Interviewer: The target is the ubiquinone biosynthesis protein UbiJ from Betaproteobacteria.

Target sequence: MPDTSAFLAPVTALTDLVLPAATARLILLANHVLSSAPAATERLKAHAGRALHIEVEGWRLPLPTPPALTLCITPAGLLESPDVGAAEPVADLRLRMDLSQPLEVMRRLAAGELPPVRVEGDATLAADVSWVIANVRWDVAADVERLFGPLVAEGMSRVSGQALAAARSVMQGVAGLRRS

Starting nanobody, numbered sequentially: QVQLQESGGGLVQPGGSLRLSCAASGLIFSRYAMGWFRQAPGKEREFVAMIDTSGSSTDYADSVKGRFTISRDNGKNTVYLQMDSLKPEDTAVYYCAALPGFLILTRDEALFFSWGQGTQVTVSS

Modelled complex:
């Protein structure tokens, strides 16, 4: 039998390169939305230092299963990756997205909803994270465009230059109030 | 900010009927599954019924199947529990609770994060 590990090595190398960049983009997008939602960040601040574990179930596509993500909650009520080189933190909450019914998943995504999710872990953290997910408005079109890379984000910045400057002023004001 | 307010409880004879209502504010109601729980004196709170975001899927405790009907009106931000054929063992404080709609339906109280103050239902002759 030919060595299947040699055949899979390029896929594994691509995953190792792409996954950290995709995770970083996901965190940036999530934090962008969260930073404009004070009710969400206030709920998450109570859980600073806790870890969320996000994974998929029922993956049926002929692509590699997306690996689990571990995210930590910051003192500002935002999200970050665990420290590189540190031991994987024990998850305080596990979120499992059920992708086993692809038509239902597609219907939900077309409606701007998440696939069905099962949660396990700390009850208070589960309640607050679930509230944030349910009550924060996600702009699905803008999020999809950002996932397709810097060219899309650059085009939005050129068209929305004044809006971006206004958003920076608001974020600077919030940061200043928080430090006061 | 999130507020769930139950109403419609009261005293009723065995075999009678009541309709409970729960008005919700401070949340995007159509994004939540809704549930009813009850707590009799000296007992732990128990699941009664729940309904998904659209009203297309429901779940009932075995003790109330066929007698209780859960429904919702997303235009009025209200969930209802029609209770028929009431028995003395249905006597309890009934609580309305909200579950995020992206969660797979569950009876686990820990995942319901908004609760009303409750409404008393008393079934006695």
């Amino acid at each position: 039998m030919p060595d299947t590990s040699a055949f899979l090595a390029p896929v594994t190398a691509l995953t190792d390169l792409v996954l950290p960049a995709a995770t970083a983009r996901l965190i940036l997008l999530a934090n962008h939305v969260l930073s404009s939602a004070p009710a969400a960040t206030e709920r998450l601040k109570a859980h600073a230092g806790r870890a969320l574990h996000i994974e998929v179930e029922g993956w049926r596509l002929p692509l590699p299963t997306p690996p689990a993500l571990t995210l930590c909650i910051t003192p500002a009520g935002l999200l970050e990756s665990p420290d590189v080189g540190a031991a994987e933190p024990v998850a305080d909450l596990r979120l499992r997205m059920d992708l086993s019914q692809p038509l239902e998943v597609m219907r939900r995504l077309a409606a701007g909803e998440l696939p069905p999710v099962r949660v396990e872990g700390d009850a208070t953290l589960a309640a607050d994270v679930s509230w944030v997910i349910a009550n924060v408005r996600w702009d699905v079109a803008a999020d999809v465009e950002r996932l397709f890379g810097p060219l899309v984000a650059e085009g939005m910045s050129r068209v929305s230059g004044q809006a971006l400057a206004a958003a920076r002023s608001v974020m600077q004001g919030v940061a200043g109030l928080r430090r006061s | 900010q999130v507020q769930l307010q139950e109403s419609g409880g009261g005293l009723v004879q065995p075999g009678g009927s009541l309709r409970l209502s729960c008005a919700a504010s401070g949340l995007i109601f159509s994004r939540y599954a809704m549930g009813w729980f009850r707590q009799a004196p000296g007992k732990e709170r128990e699941f009664v019924a729940m309904i998904d975001t659209s009203g297309s899927s429901t779940d009932y405790a075995d003790s109330v199947k066929g007698r209780f009907t859960i429904s919702r009106d997303n235009g009025k931000n209200t969930v209802y529990l029609q209770m028929d054929s009431l028995k003395p063992e249905d006597t309890a404080v009934y609580y309305c609770a909200a579950l995020p709609g992206f969660l797979i339906l569950t009876r686990d109280e820990a995942l319901f994060f908004s609760w009303g103050q409750g409404t008393q239902v008393t079934v006695s002759s």

Designer: Every structure and every effect on binding here comes from computation, not experiment.

Interviewer: In the binder's CDR1 loop, Tyr32 rests against target Ala134 and hydrogen-bonds to Asn135. Does Tyr32Leu strengthen the hold?

Designer: No, predicted binding weakens, and the mutant has no reliable pose. Leucine lacks tyrosine's hydrogen-bonding hydroxyl, which may matter here.

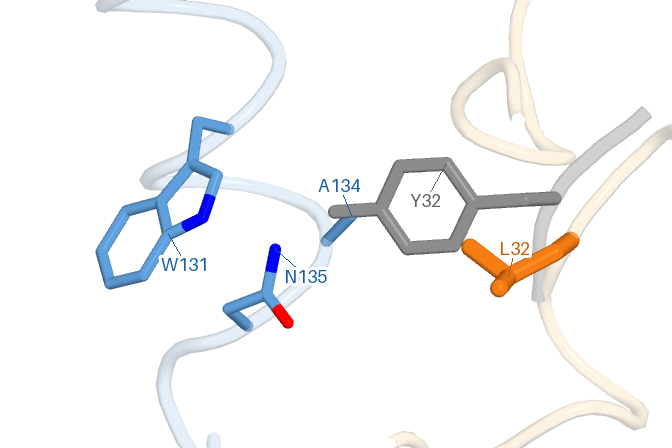
Tyr32Leu near target Trp131, Ala134 and Asn135, with old side chains gray, new ones orange and target residues blue. Dashes in these pictures mark polar contacts in a single prediction; the text follows the consensus of the predictions, so the two can differ.

Interviewer: Any penalty from Tyr32Arg with Leu111Phe? Leu111, in CDR3, touches target Val119 and Ala126.

Designer: Yes, a large predicted penalty. The pose is uncertain, and either the new charge or the added bulk could be responsible.

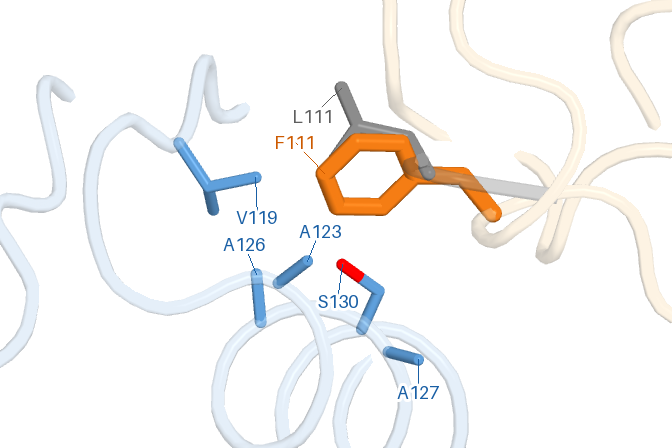
Leu111Phe near target Val119, Ala126 and Ser130.

Interviewer: CDR3's Ile104 lies against target Pro116, Val117 and Arg118, with a backbone hydrogen bond to Val117. Is the interaction likely to be reinforced by Ile104Met plus Tyr32Leu?

Designer: No, it's predicted to be undermined, with no dependable pose. Tyr32Leu already hurts alone, so methionine's part is unclear.

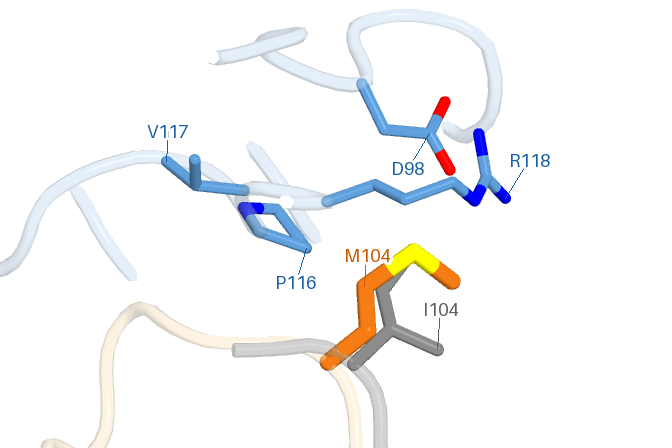
Ile104Met near target Pro116, Val117 and Arg118.

Interviewer: CDR3's Phe113 leans on target Trp131. Does Phe113Thr with Tyr32Leu tighten the grip?

Designer: No, modelled binding gets much weaker, and the pose is unresolved. The drop exceeds that of Tyr32Leu alone, suggesting that small, polar threonine covers the tryptophan poorly.

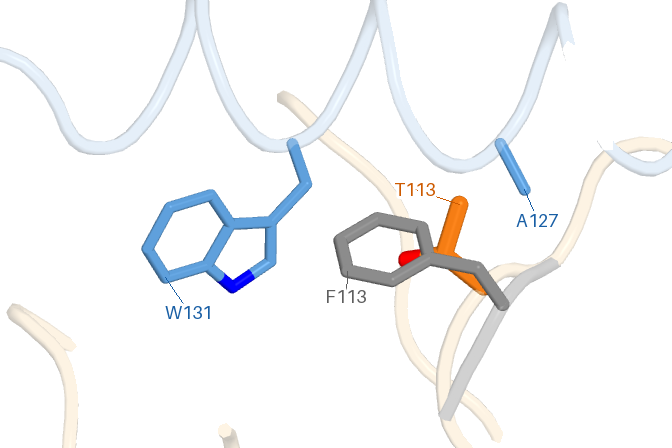
Phe113Thr, overlaid on the earlier pose, near target Ala127 and Trp131.

Interviewer: Any cost to pairing Tyr32Leu with Ile28Tyr? Ile28, in CDR1, has no stable target contact.

Designer: Yes, a predicted cost, and the binder's placement is uncertain. A tyrosine at 28 apparently doesn't replace the one removed from 32.

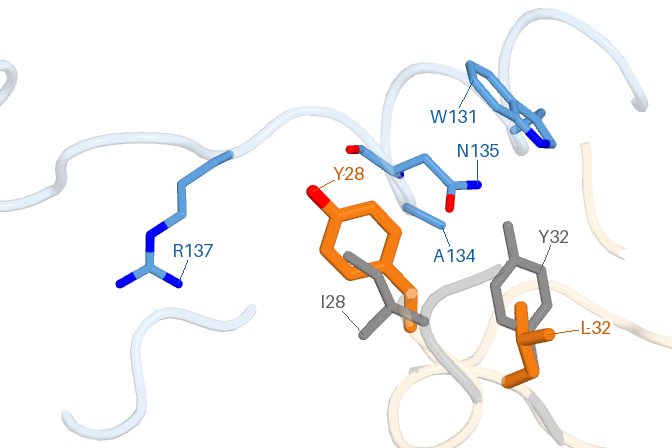
Ile28Tyr and Tyr32Leu, overlaid on the earlier pose, near target Trp131, Asn135 and Arg137.

Interviewer: CDR3's Pro100, like Tyr32, touches target Ala134. Are Tyr32Gln and Pro100Ile likely to reinforce the interaction?

Designer: No, they're predicted to undermine it badly, leaving no trustworthy pose. Losing proline may loosen the loop, but the two effects can't be separated.

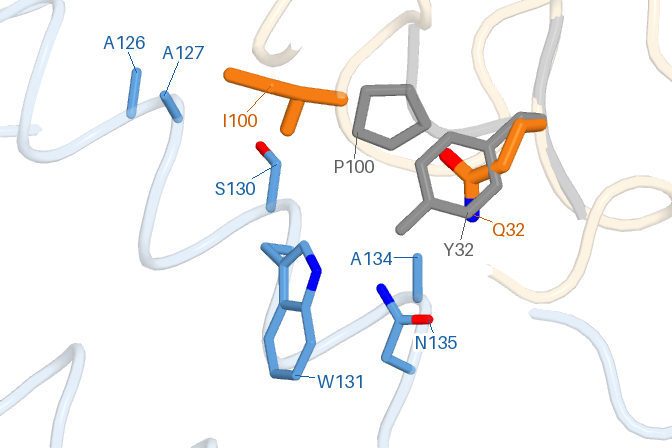
Pro100Ile and Tyr32Gln, overlaid on the earlier pose, near target Trp131, Ala134 and Asn135.

Interviewer: CDR1's Leu27 makes no lasting target contact, and CDR3's Gly101 only grazes target Arg108. Do Leu27Thr and Gly101Asn strengthen binding?

Designer: No, it's expected to get far weaker. No clear pose emerges, and such sparse original contacts don't explain the loss.

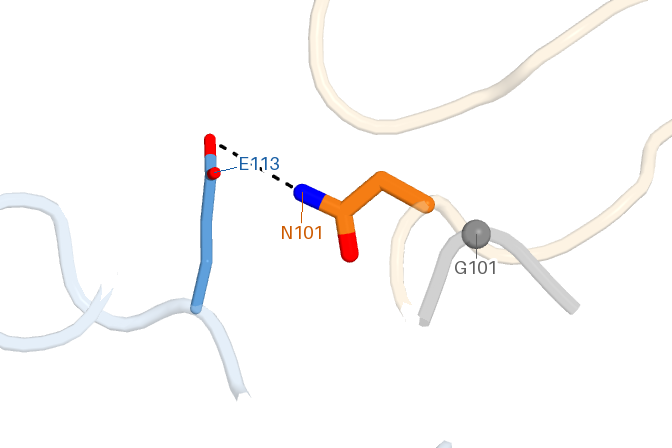
Gly101Asn near target Glu113.

Interviewer: Any penalty from Leu103Ile with Ile104Tyr? Both CDR3 residues lie along a target strand, Leu103 against Val117 and Val119.

Designer: Yes, a computed penalty, without a reliable pose. A bulky ring at 104 might disturb the backbone pairing, though neither mutation is isolated.

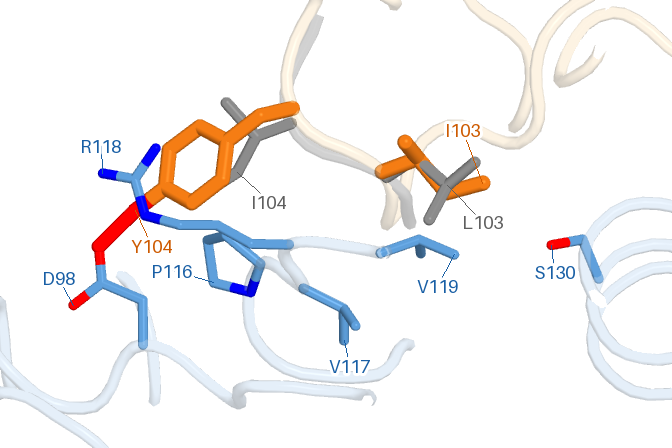
Ile104Tyr and Leu103Ile near target Pro116, Val117, Arg118 and Val119.

Interviewer: CDR3's Phe102 nestles among target Leu114, Val117, Ser130, Ile133 and Ala134, and its backbone bonds to Val117. Is Phe102Leu with Ile28His likely to reinforce binding?

Designer: No, the prediction is much weaker binding and an uncertain pose. Leucine may underfill that mostly hydrophobic pocket, though histidine could contribute.

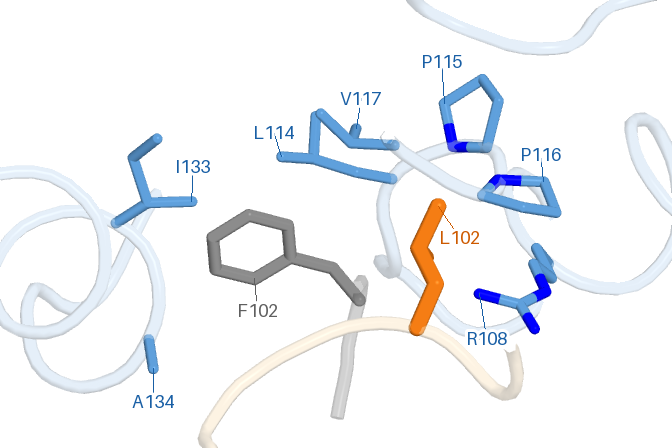
Phe102Leu, overlaid on the earlier pose, near target Leu114, Val117, Ile133 and Ala134.

Interviewer: Back at the binder's barely engaged Gly101, does Gly101Pro improve the hold?

Designer: No, predicted binding falls sharply, and no pose is dependable. Proline restricts the backbone and removes its amide hydrogen, which may distort the loop beside Phe102.

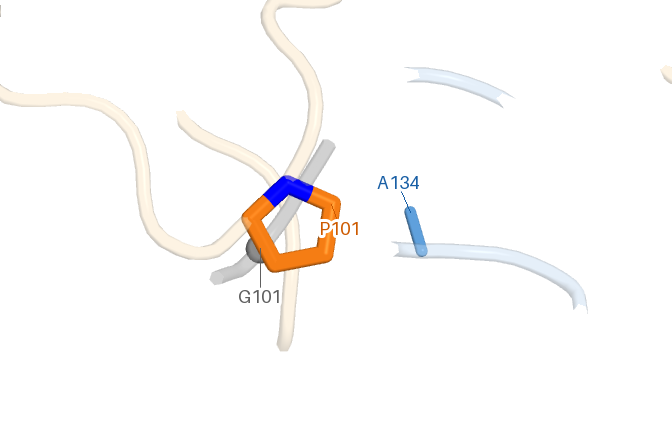
Gly101Pro near target Ala134.

Interviewer: Any penalty from Phe102Trp and Ile104Thr, at the two residues whose backbones bond to target Val117?

Designer: Yes, a heavy one in the prediction, with the pose unsettled. Tryptophan may crowd the pocket, or threonine may offer too little hydrophobic surface.

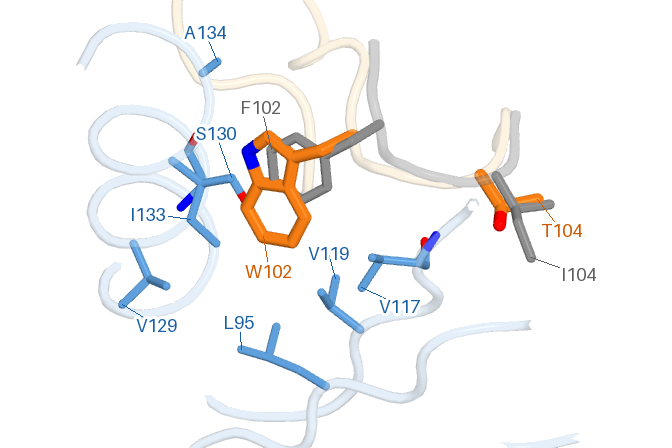
Phe102Trp and Ile104Thr, overlaid on the earlier pose, near target Val117, Ser130, Ile133 and Ala134.

Interviewer: CDR3's Asp108 has no regular partner on the target. Is Asp108Arg likely to reinforce the interaction?

Designer: Yes, it's predicted to, and this becomes the best design so far. The arginine hydrogen-bonds to the backbone of target Val119 and Gly121, probably because it's long enough to reach and can donate to carbonyls, unlike aspartate. The gain comes despite Tyr32 losing its contacts with target Ala134 and Asn135.

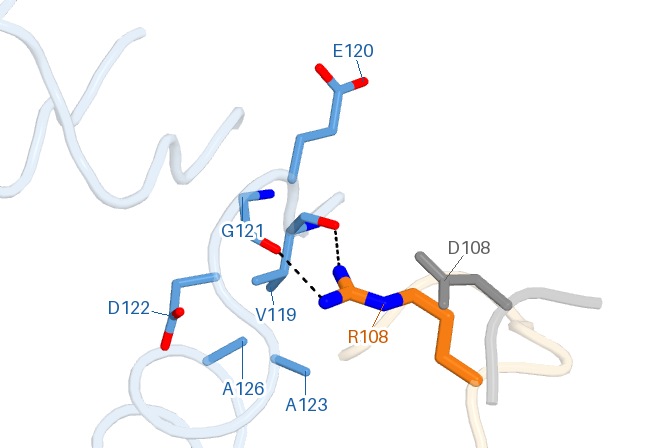
Asp108Arg near target Val119, Glu120, Gly121 and Asp122.

Interviewer: In that design, Gly101's backbone hydrogen-bonds to the target's Arg108, and Leu103 touches target Val119. Do Gly101Tyr and Leu103Ile strengthen the hold?

Designer: Yes, modelled binding strengthens, and both carry forward. Tyr101 lies against target Glu113 and Leu114 and hydrogen-bonds to Leu114's backbone, while Ile103 keeps the Val119 contact. The binder shifts: its Gly26, Ile28 and Arg31 gain hydrogen bonds to target Trp131, Asn135 and Ala134, respectively. Pro100 and Phe102 leave Ala134, and Ile28 loses a contact with target Ser180. Tyrosine's added surface plausibly helps, but the credit belongs to the pair.

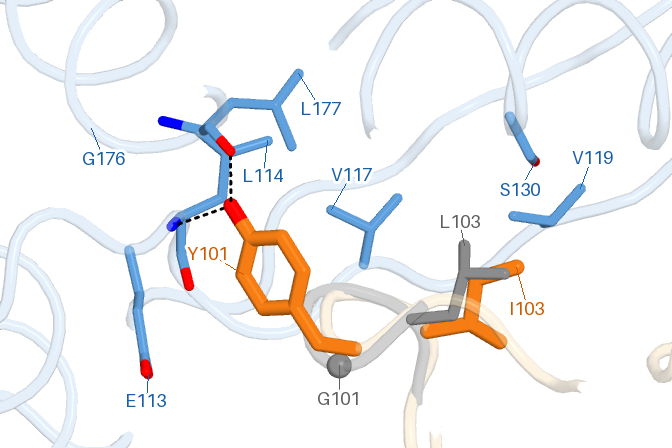
Gly101Tyr and Leu103Ile near target Glu113, Leu114, Val117 and Val119.

Interviewer: Besides Ile28's backbone bond to target Asn135, Phe113 now touches target Ala126, Ala127 and Ser130. Any penalty from Ile28Thr with Phe113Leu?

Designer: None; it's a predicted bonus, making this the best design so far. Thr28 has no steady contact, while Leu113 meets target Ala127, Ser130 and Trp131. The pose shifts again. Pro100 and Phe102 return to target Ala134, and the binder's Arg108 regains a bond to Val119, while Gly26 and Arg31 lose their hydrogen bonds and Tyr32 is off Ala134. Leucine, smaller but still hydrophobic, may let CDR3 settle against the helix, though threonine could also matter.

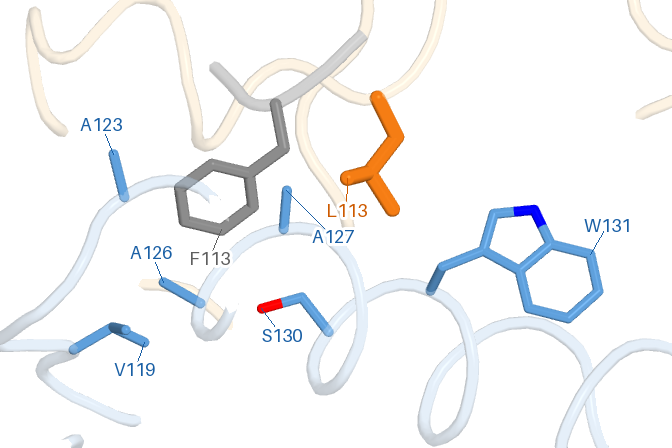
Phe113Leu near target Ala126, Ala127, Ser130 and Trp131.

Interviewer: Leu111 still sits against target Val119 and Ala126. Is Leu111Phe, by itself, likely to reinforce this design?

Designer: No, it's expected to undermine it severely. The ring touches the same two residues, but Ile103 and the binder's Arg108 lose hold of target Val119, and Leu113 leaves Ala127. The extra bulk seems to push its neighbors away.

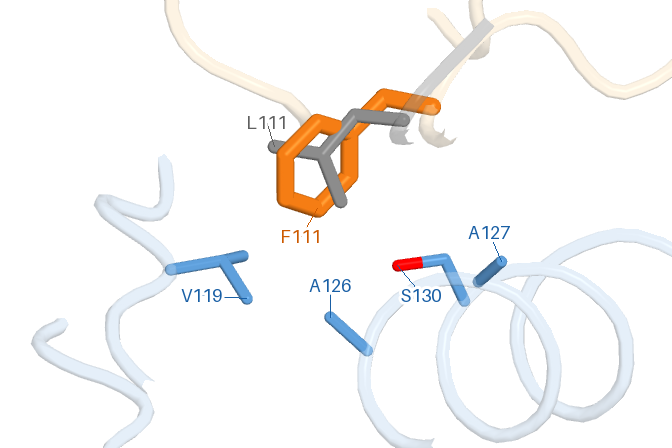
Leu111Phe near target Val119, Ala126, Ala127 and Ser130.

Interviewer: Ile104 still spans target Pro116, Val117 and Arg118. Does Ile104Ala strengthen binding?

Designer: No, computed binding gets weaker. Alanine keeps the backbone bond and the Arg118 contact, but no longer packs against Pro116 or Val117, and Phe102 also loses its packing against Val117. Backbone pairing apparently benefits from a fuller side chain alongside it.

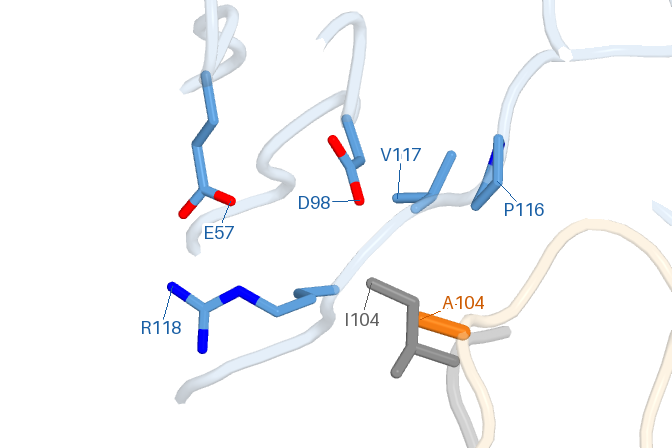
Ile104Ala near target Pro116, Val117 and Arg118.

Interviewer: Any penalty from Phe102Ile, in the pocket lined by target Leu114, Val117, Ser130, Ile133 and Ala134?

Designer: Yes, a large predicted one. Isoleucine keeps the backbone bond and picks up target Glu113, but stops packing against Val117 and Ser130. Tyr101 trades target Leu114 for target Arg108, Ile103 gains Ser130, and Leu113 loses Ala127. Since the leucine and tryptophan mutants also fare badly, the pocket probably suits phenylalanine's particular size and flat shape.

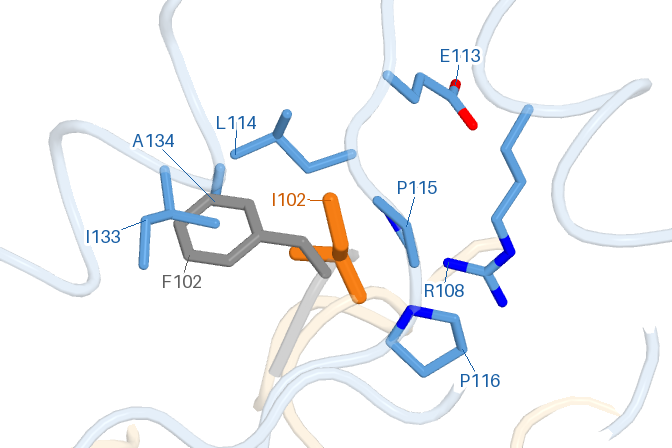
Phe102Ile near target Glu113, Leu114, Ile133 and Ala134.

Interviewer: Which design comes out best overall?

Designer: The one carrying Ile28Thr, Gly101Tyr, Leu103Ile, Asp108Arg and Phe113Leu. It's predicted to bind far better than the start, with a confidently modelled interface.

Its sequence: QVQLQESGGGLVQPGGSLRLSCAASGLTFSRYAMGWFRQAPGKEREFVAMIDTSGSSTDYADSVKGRFTISRDNGKNTVYLQMDSLKPEDTAVYYCAALPYFIILTRREALFLSWGQGTQVTVSS

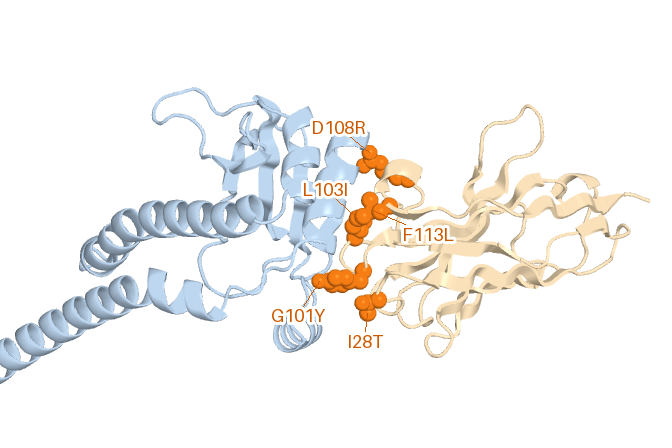
The final complex, with the target pale blue, the binder pale orange and side chains that differ from the start as orange spheres.

Interviewer: So what does this target want from a binder?

Designer: The predictions favor a largely hydrophobic CDR3 that pairs with the target's strand and covers the neighboring helix. At its center are Phe102, filling the pocket, and Ile104, packing along the strand, both bonded through their backbones to target Val117. Aliphatic side chains suit 103 and 111 beside target Val119, and 113 beside Trp131, while Pro100 and Ala110 rest on target Ala134 and Ala123. At the edges, the best design has a tyrosine at 101 reaching target Leu114, and an arginine at 108 donating hydrogen bonds to the target's backbone.

The predictions argue against proline at 101, replacing Phe102, trimming 104 to alanine, phenylalanine at 111, and probably a small polar residue at 113. Every mutant replacing Tyr32 is predicted to weaken the starting design, so keeping it is prudent, although CDR3 carries the final interface.